Target, a DUF2867 domain-containing protein from Paracoccaceae: MCPTDPEFRLFSLLSGDLTYSPLLLTQIPLKAARRLGWAARNVFVTIKDAQKIAHHPMHGMDAVRGLALPMVIRRGDYYQSGQRGTDLQVEVVLHEAGNPRRAYFLVLARNREDTGIFIRTFFFNAELSRSKMKGATRILSQSTTNYFK

Starting design, a 63-residue minibinder: MSRREKRRLIRRLLRLVRIARRQLTRTVAEDIRENGPNLSPIVRHLIRAYIRLVRYTIRVIRA

Computed backbone of the complex, before any changes:
């Protein structure tokens, strides 16, 4: 892991190192962007996002657990609530080892200009995830594949 | 890189290694408790990332 590695930069941000913000972390899957009608695919992490993720232990997160974020973006199942306020947002869920009690929940928000995607919420809590997913429509299913091998 | 810059980098890397080691130890224990002795793919990815951090730290020390 070298200083230009996005995962190194992400871990540094989550651990309180302020050098790498905003961080271009990864892209959402092309299929997800197409189904959402988004031109933007690049996901960025700001210092504020990293601080929120790392400072909410009630959400089951720490800096190491936060390193799951790129995998959640690339491999997670994508949903939309269908509410007007969420048409610029998408919810992403990834279960750890298919375990219904262990889930990452991510909310991504596209900017109005359709040039970038940002983190609104990221946590590791299956019960809270289910509560926030009530009424959501599935946009993309990826969790039934063996991407984790 | 200056000698002072190298020492600062080493201190940052050792801090990150300590944080990662402590948190990863807890994460692995949780994974075993919840998912059994076969580590989940996400946790295996986290272990690989930790190993890369340690290897880079050693390279910087030896340079």
């Amino acid at each position: 892991m070298c200083p230009t590695d996005p995962e190194f930069r992400l871990f540094s941000l989550l651990s309180g190192d302020l050098t790498y913000s905003p961080l271009l972390l990864t892209q959402i899957p092309l299929k997800a962007a197409r189904r959402l009608g988004w031109a933007a695919r690049n996901v960025f992490v700001t210092i504020k996002d990293a601080q929120k993720i790392a400072h909410h232990p009630m959400h089951g997160m720490d800096a190491v657990r936060g390193l799951a974020l790129p995998m959640v973006i690339r491999r997670g199942d994508y949903y939309q609530s269908g509410q007007r306020g969420t048409d610029l947002q998408v919810e992403v869920v990834l279960h750890e080892a298919g375990n219904p009690r262990r889930a990452y929940f991510l909310v991504l928000a596209r900017n109005r200009e359709d040039t970038g995607i940002f983190i609104r919420t990221f946590f590791f809590n299956a019960e809270l995830s289910r509560s926030k997913m009530k009424g959501a429509t599935r946009i993309l299913s990826q969790s039934t594949t063996n991407y984790f091998k | 890189m200056s000698r002072r810059e190298k020492r600062r980098l080493i201190r940052r890397l050792l801090r990150l290694v300590r944080i990662a080691r402590r948190q990863l130890t807890r994460t692995v224990a949780e994974d075993i408790r919840e998912n059994g002795p076969n580590l989940s793919p996400i946790v295996r990815h986290l272990i690989r990332a930790y190993i890369r951090l340690v290897r880079y730290t050693i390279r910087v020390i030896r340079a």

The site includes a helical hydrophobic surface (target F8, F11, V64, L67 and M71), strand residues L94 and Y104, and charged groups such as D5, E7, D17, D62, R65 and E96. The binder meets it with two helices and their connecting loop. All structures here are modeled, and every effect on binding is a prediction drawn from them.

## Round 1

For R12->Y, the predicted effect on binding is favorable. In binder helix 1, arginine's salt bridge to target D17 gives way to tyrosine hydrogen bonds with S12 and D17. A rigid ring with a polar tip may suit this spot better than a flexible charge. The variant becomes the working design.

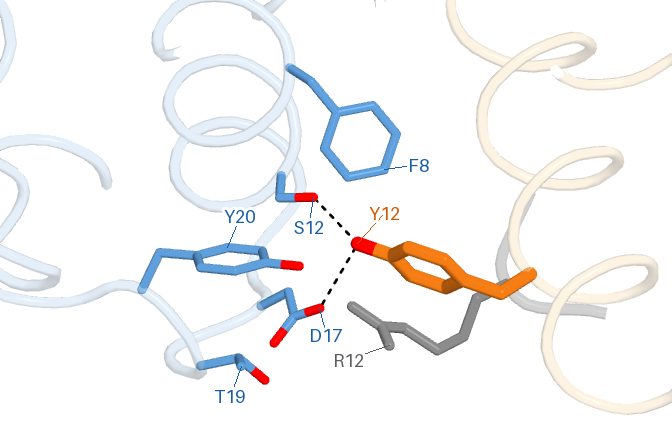
R12->Y near target F8, S12 and D17, with the old side chain gray, the new one orange and target residues blue. In every panel, a dashed line is a polar contact in that particular model; a bond that most other predictions lack is treated as absent in the text.

## Round 2

The R52->H variant is predicted to bind far less strongly than the working design. This helix 2 position still touches target M1, but loses its backbone hydrogen bond there and its salt bridge to E7. Histidine, shorter and mostly neutral, is probably a poor partner for that carboxylate.

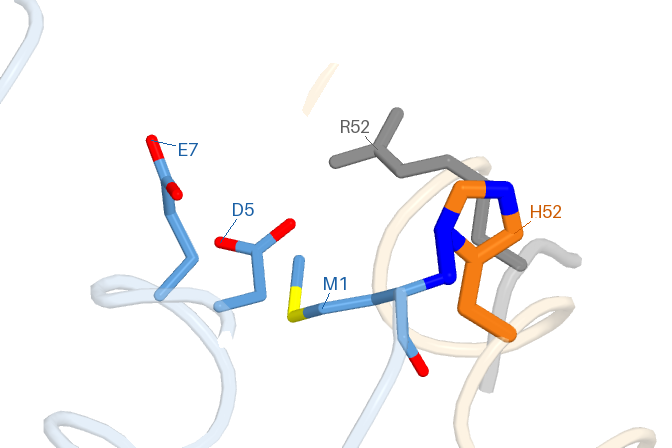
R52->H near target M1, D5 and E7.

## Round 3

With I42->H/Y56->V, modeled target engagement is greatly reduced. In helix 2, I42 lies against target M71, L94, E96 and Y104, and Y56 covers M1, C2 and P3. The variant cannot be placed reliably, so either a polar ring in a largely hydrophobic patch or the loss of aromatic bulk could be responsible.

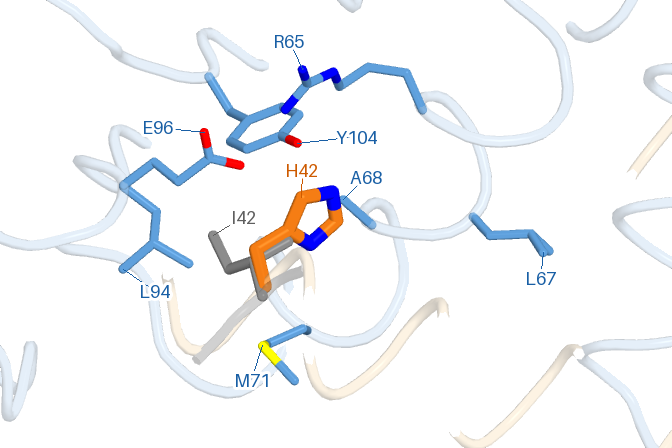
I42->H, overlaid on the earlier design's pose, near target M71, L94, E96 and Y104.

## Round 4

For I42->V/L53->F, predicted affinity improves. V42 stays hydrophobic and trades target L94 for A68. In helix 2, F53 keeps leucine's contacts with target M1 and F8 and adds E7, F11 and L67. Fuller coverage may help, but the two effects cannot be separated. Both mutations enter the working design.

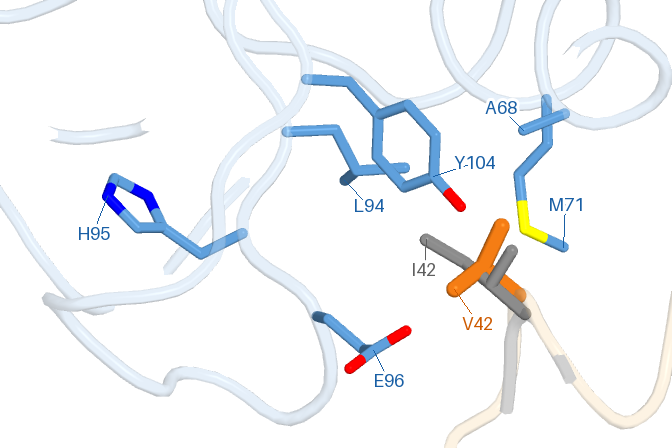
I42->V near target A68, M71, L94, E96 and Y104.

## Round 5

R52->H, on the updated working design, has an unfavorable predicted effect. Arginine rests on target M1 and forms salt bridges with D5 and E7, whereas histidine holds no lasting contact. The acidic patch again appears to prefer a long cation.

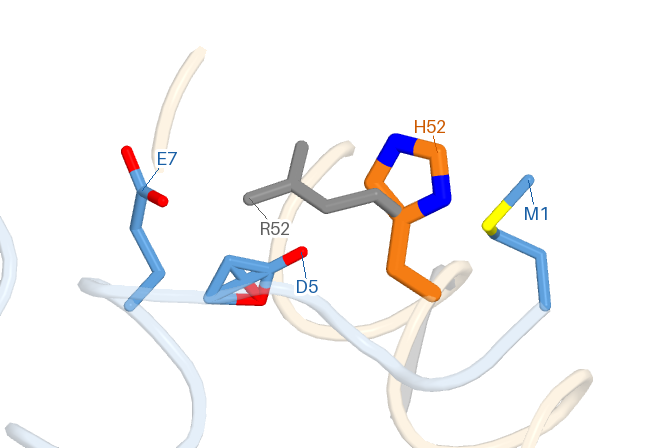
R52->H beside target M1, D5 and E7.

## Round 6

The K6->L variant is expected to bind less strongly than the working design. Neither side chain at this helix 1 position makes a persistent target contact. Hydrogen bonds from binder E34, N35 and H45 disappear, but local contacts do not explain why.

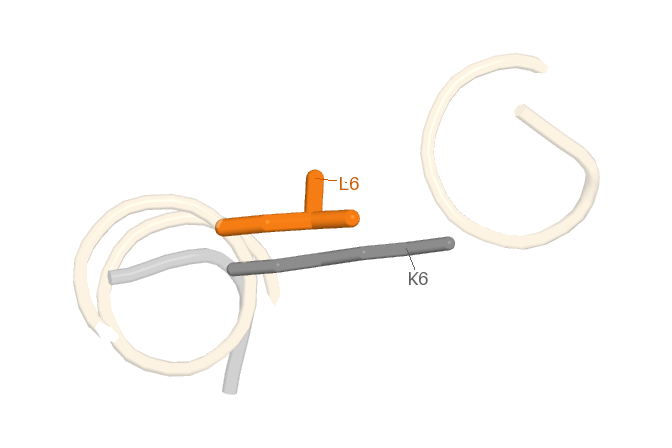
K6->L, with no target residue close enough to draw.

## Round 7

With Y12->R/R52->H, predicted engagement falls far below that of the working design. R12 regains its salt bridge to target D17, while H52 only grazes C2 and D5. The drop exceeds that for R52->H alone in round 5, suggesting that the reversion adds a cost.

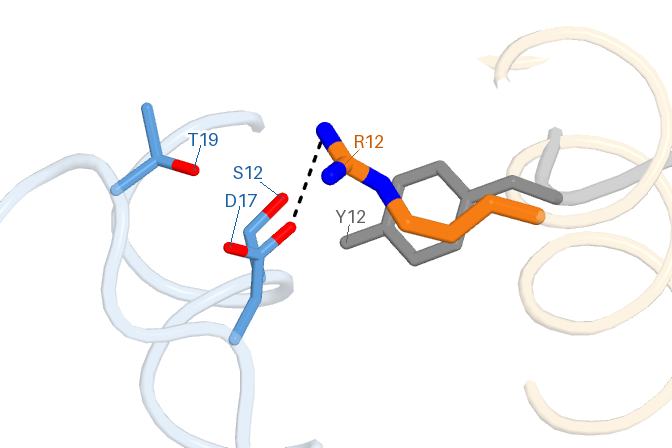
Y12->R near target S12, D17 and T19.

## Round 8

For L13->A/V60->L, predicted affinity is compromised. Shortening position 13 in helix 1 removes its contact with target F8. Position 60 in helix 2, previously clear of the target, merely brushes M1 as leucine. Neither mutation can be singled out as the cause.

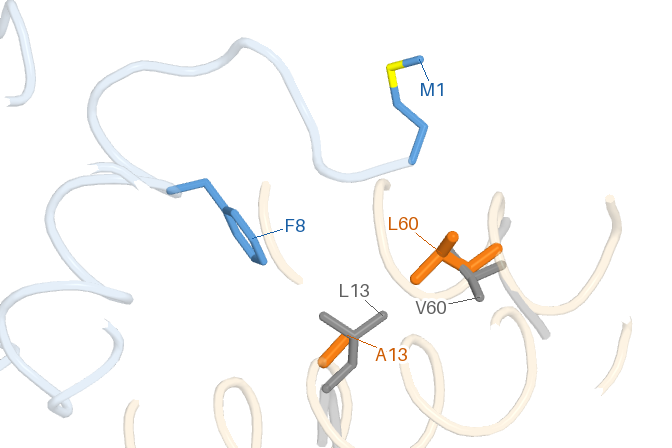
L13->A/V60->L near target M1 and F8.

## Round 9

L13->E/R59->H has an unfavorable predicted effect on binding. E13 loses leucine's contact with target F8, and H59 in helix 2 loses arginine's hydrogen bond to the M1 backbone. A carboxylate is an unlikely match for a phenyl ring, though either change could matter.

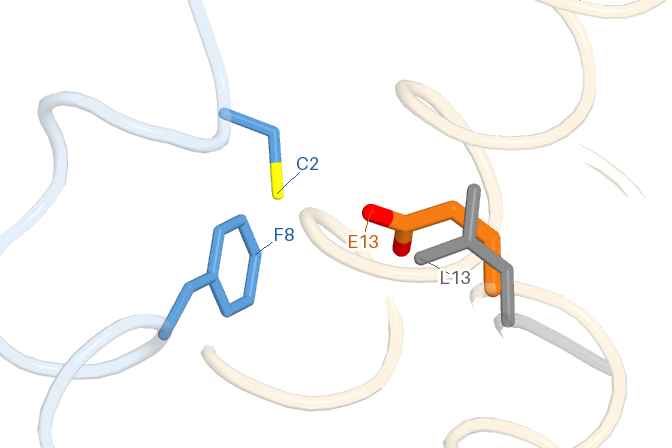
L13->E near target C2 and F8.

## Round 10

The K6->L/Y12->R variant is predicted to bind far more weakly than the working design. L6 stays away from the target, and R12 replaces tyrosine's hydrogen bond to target D17 with packing and a salt bridge. The hydrogen bonds lost in round 6 vanish again, and the larger decline points to an added penalty at position 12.

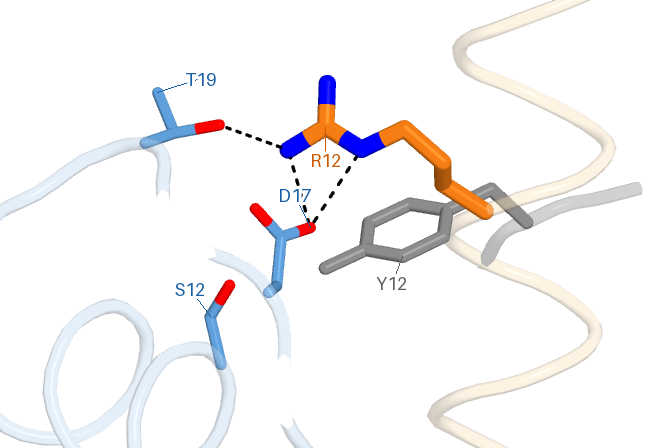
Y12->R beside target S12, D17 and T19.

## Round 11

With R52->H/A63->Q, modeled engagement is reduced. H52 lies against target M1 and P3 but lacks the salt bridges to D5 and E7. The binder's last residue makes no stable contact as alanine or glutamine. The result resembles round 5, so position 52 may account for it.

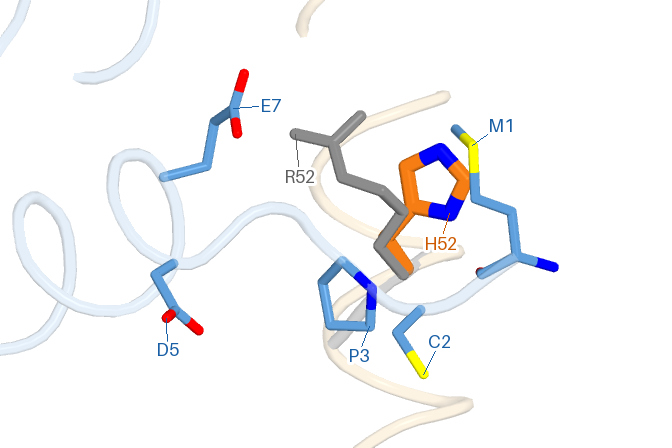
R52->H near target M1, P3, D5 and E7.

## Round 12

For Y12->R alone, predicted affinity is lower. A salt bridge to target D17 replaces the hydrogen bond, while binder F53 loses E7 and L67, and binder H45 loses its hydrogen bond to E7. Tyrosine may therefore help seat the whole binder in a way that charge pairing does not.

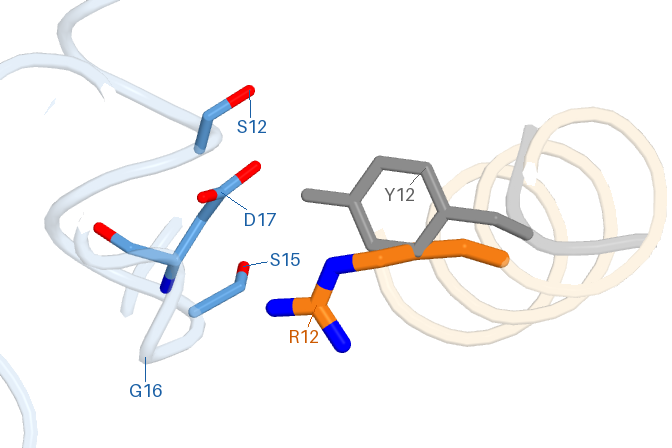
Y12->R near target S12, S15, G16 and D17.

## Round 13

For Y12->F/H45->D, the predicted effect is strongly unfavorable. Phenylalanine lacks the hydroxyl available to target D17. In helix 2, H45 hydrogen-bonds to target E7 and the L67 backbone and rests on M71; aspartate could be repelled by E7. No dependable pose emerges, leaving each mutation's share unresolved.

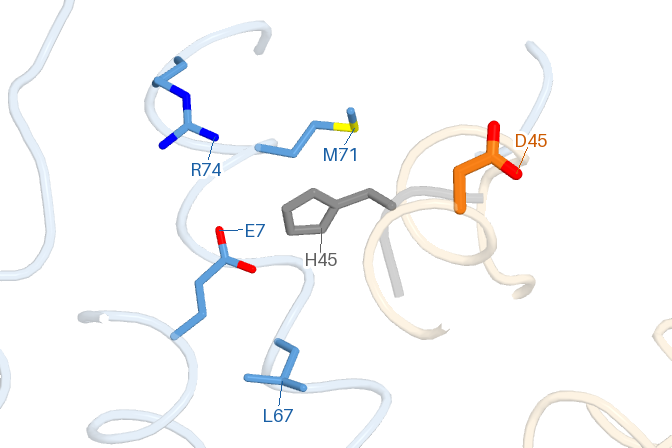
H45->D, overlaid on the earlier design's pose, near target E7, L67, M71 and R74.

## Round 14

The L13->A/F53->I variant is predicted to bind more strongly than the working design. A13 retains contact with target F8 this time, and I53 keeps E7, F8 and F11 while giving up M1 and L67. Binder Y12 gains packing on F8 and a hydrogen bond to S12, and binder L16 reaches S12. The smaller pair may let helix 1 settle closer; L13->A brought no such benefit alongside F53 and L60 in round 8. Both mutations are carried forward.

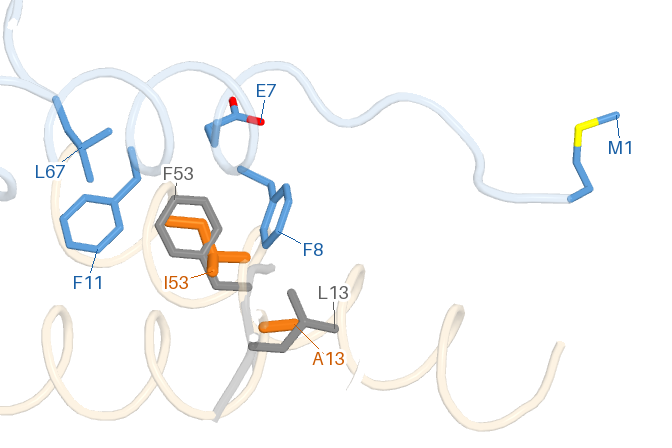
L13->A/F53->I near target M1, E7, F8, F11 and L67.

## Round 15

With V60->L/A63->Q, predicted engagement is comparable to that of the working design. Binder V60 and A63 only skim target C2 and M1, respectively, and their replacements make no lasting contact. These side chains appear peripheral, and the working design is unchanged.

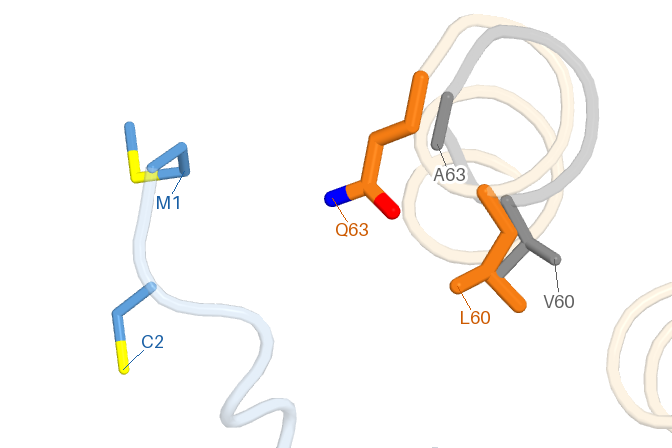
V60->L/A63->Q near target M1 and C2.

## Round 16

For L46->Y/Y56->N, predicted affinity is severely compromised. In helix 2, L46 sits against target L67 and A68, while Y56 covers C2, D5 and F8. The modeled placement becomes uncertain. Crowding at 46 and lost ring packing at 56 are both plausible causes.

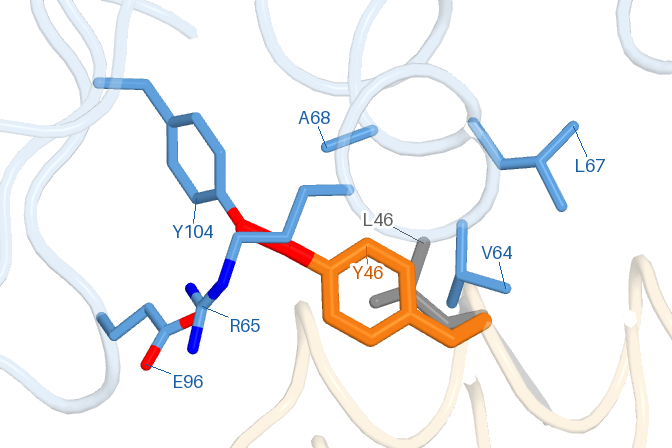
L46->Y near target V64, L67, A68 and Y104.

## Round 17

H45->L has a strongly unfavorable predicted effect, and the variant has no reliable pose. Histidine lies on target M71 and hydrogen-bonds to the L67 backbone. Leucine's side chain cannot form that bond, suggesting that hydrophobic bulk alone is insufficient here.

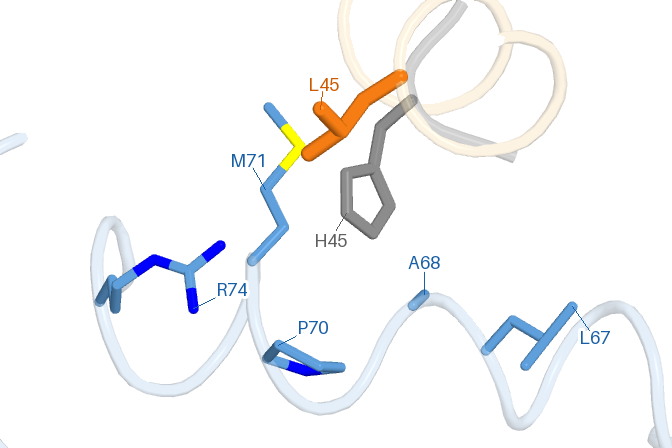
H45->L, overlaid on the earlier design's pose, near target L67, P70, M71 and R74.

## Round 18

The L46->F variant is expected to bind far less strongly than the working design, and its placement is uncertain. Since phenylalanine is also hydrophobic, the likely problem is fitting a ring where leucine meets target L67 and A68. This agrees with the tyrosine variant in round 16.

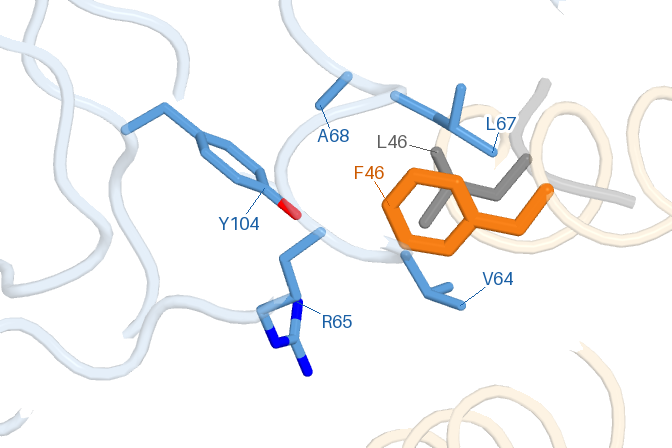
L46->F near target V64, L67, A68 and Y104.

## Final design and target preferences

The best design, from round 14, carries R12->Y/L13->A/I42->V/L53->I. It is predicted to bind far better than the starting design, with a confidently modeled interface.

Final sequence: MSRREKRRLIRYALRLVRIARRQLTRTVAEDIRENGPNLSPVVRHLIRAYIRIVRYTIRVIRA

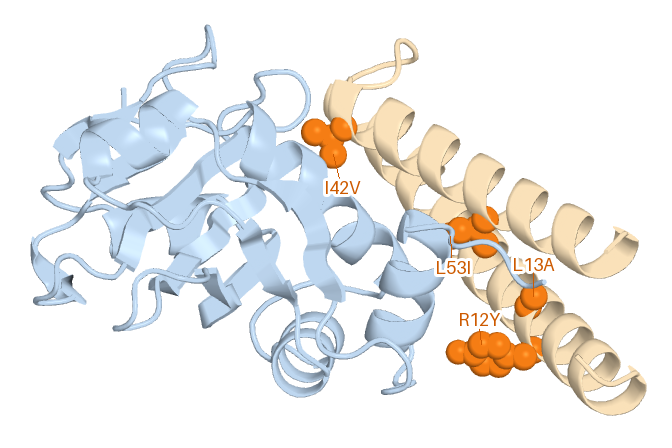
The final complex, with the target pale blue, the binder pale orange and side chains that differ from the start as orange spheres.

In helix 1, the predictions favor tyrosine at binder position 12, packing on target F8 and hydrogen-bonding to S12 and D17. Binder L16, I19, A20 and L24 cover target F8, F11 and V64. Binder Q23 and N35 supply hydrogen bonds, and R26 and E30 pair with target D62 and R65, respectively. These supporting positions were not varied.

In helix 2, the predictions favor histidine at 45 for the target L67 backbone and M71, leucine at 46 against L67 and A68, and arginine at 52 for E7. Valine at 42 against target M71, L94 and Y104, isoleucine at 53 with alanine at 13 around F8, and retention of Y56 are supported only by paired mutations.

The predictions argue against arginine at binder position 12, leucine at 45, aromatic rings at 46 and histidine at 52. They also favor keeping K6 over leucine, although it makes no steady contact with the target.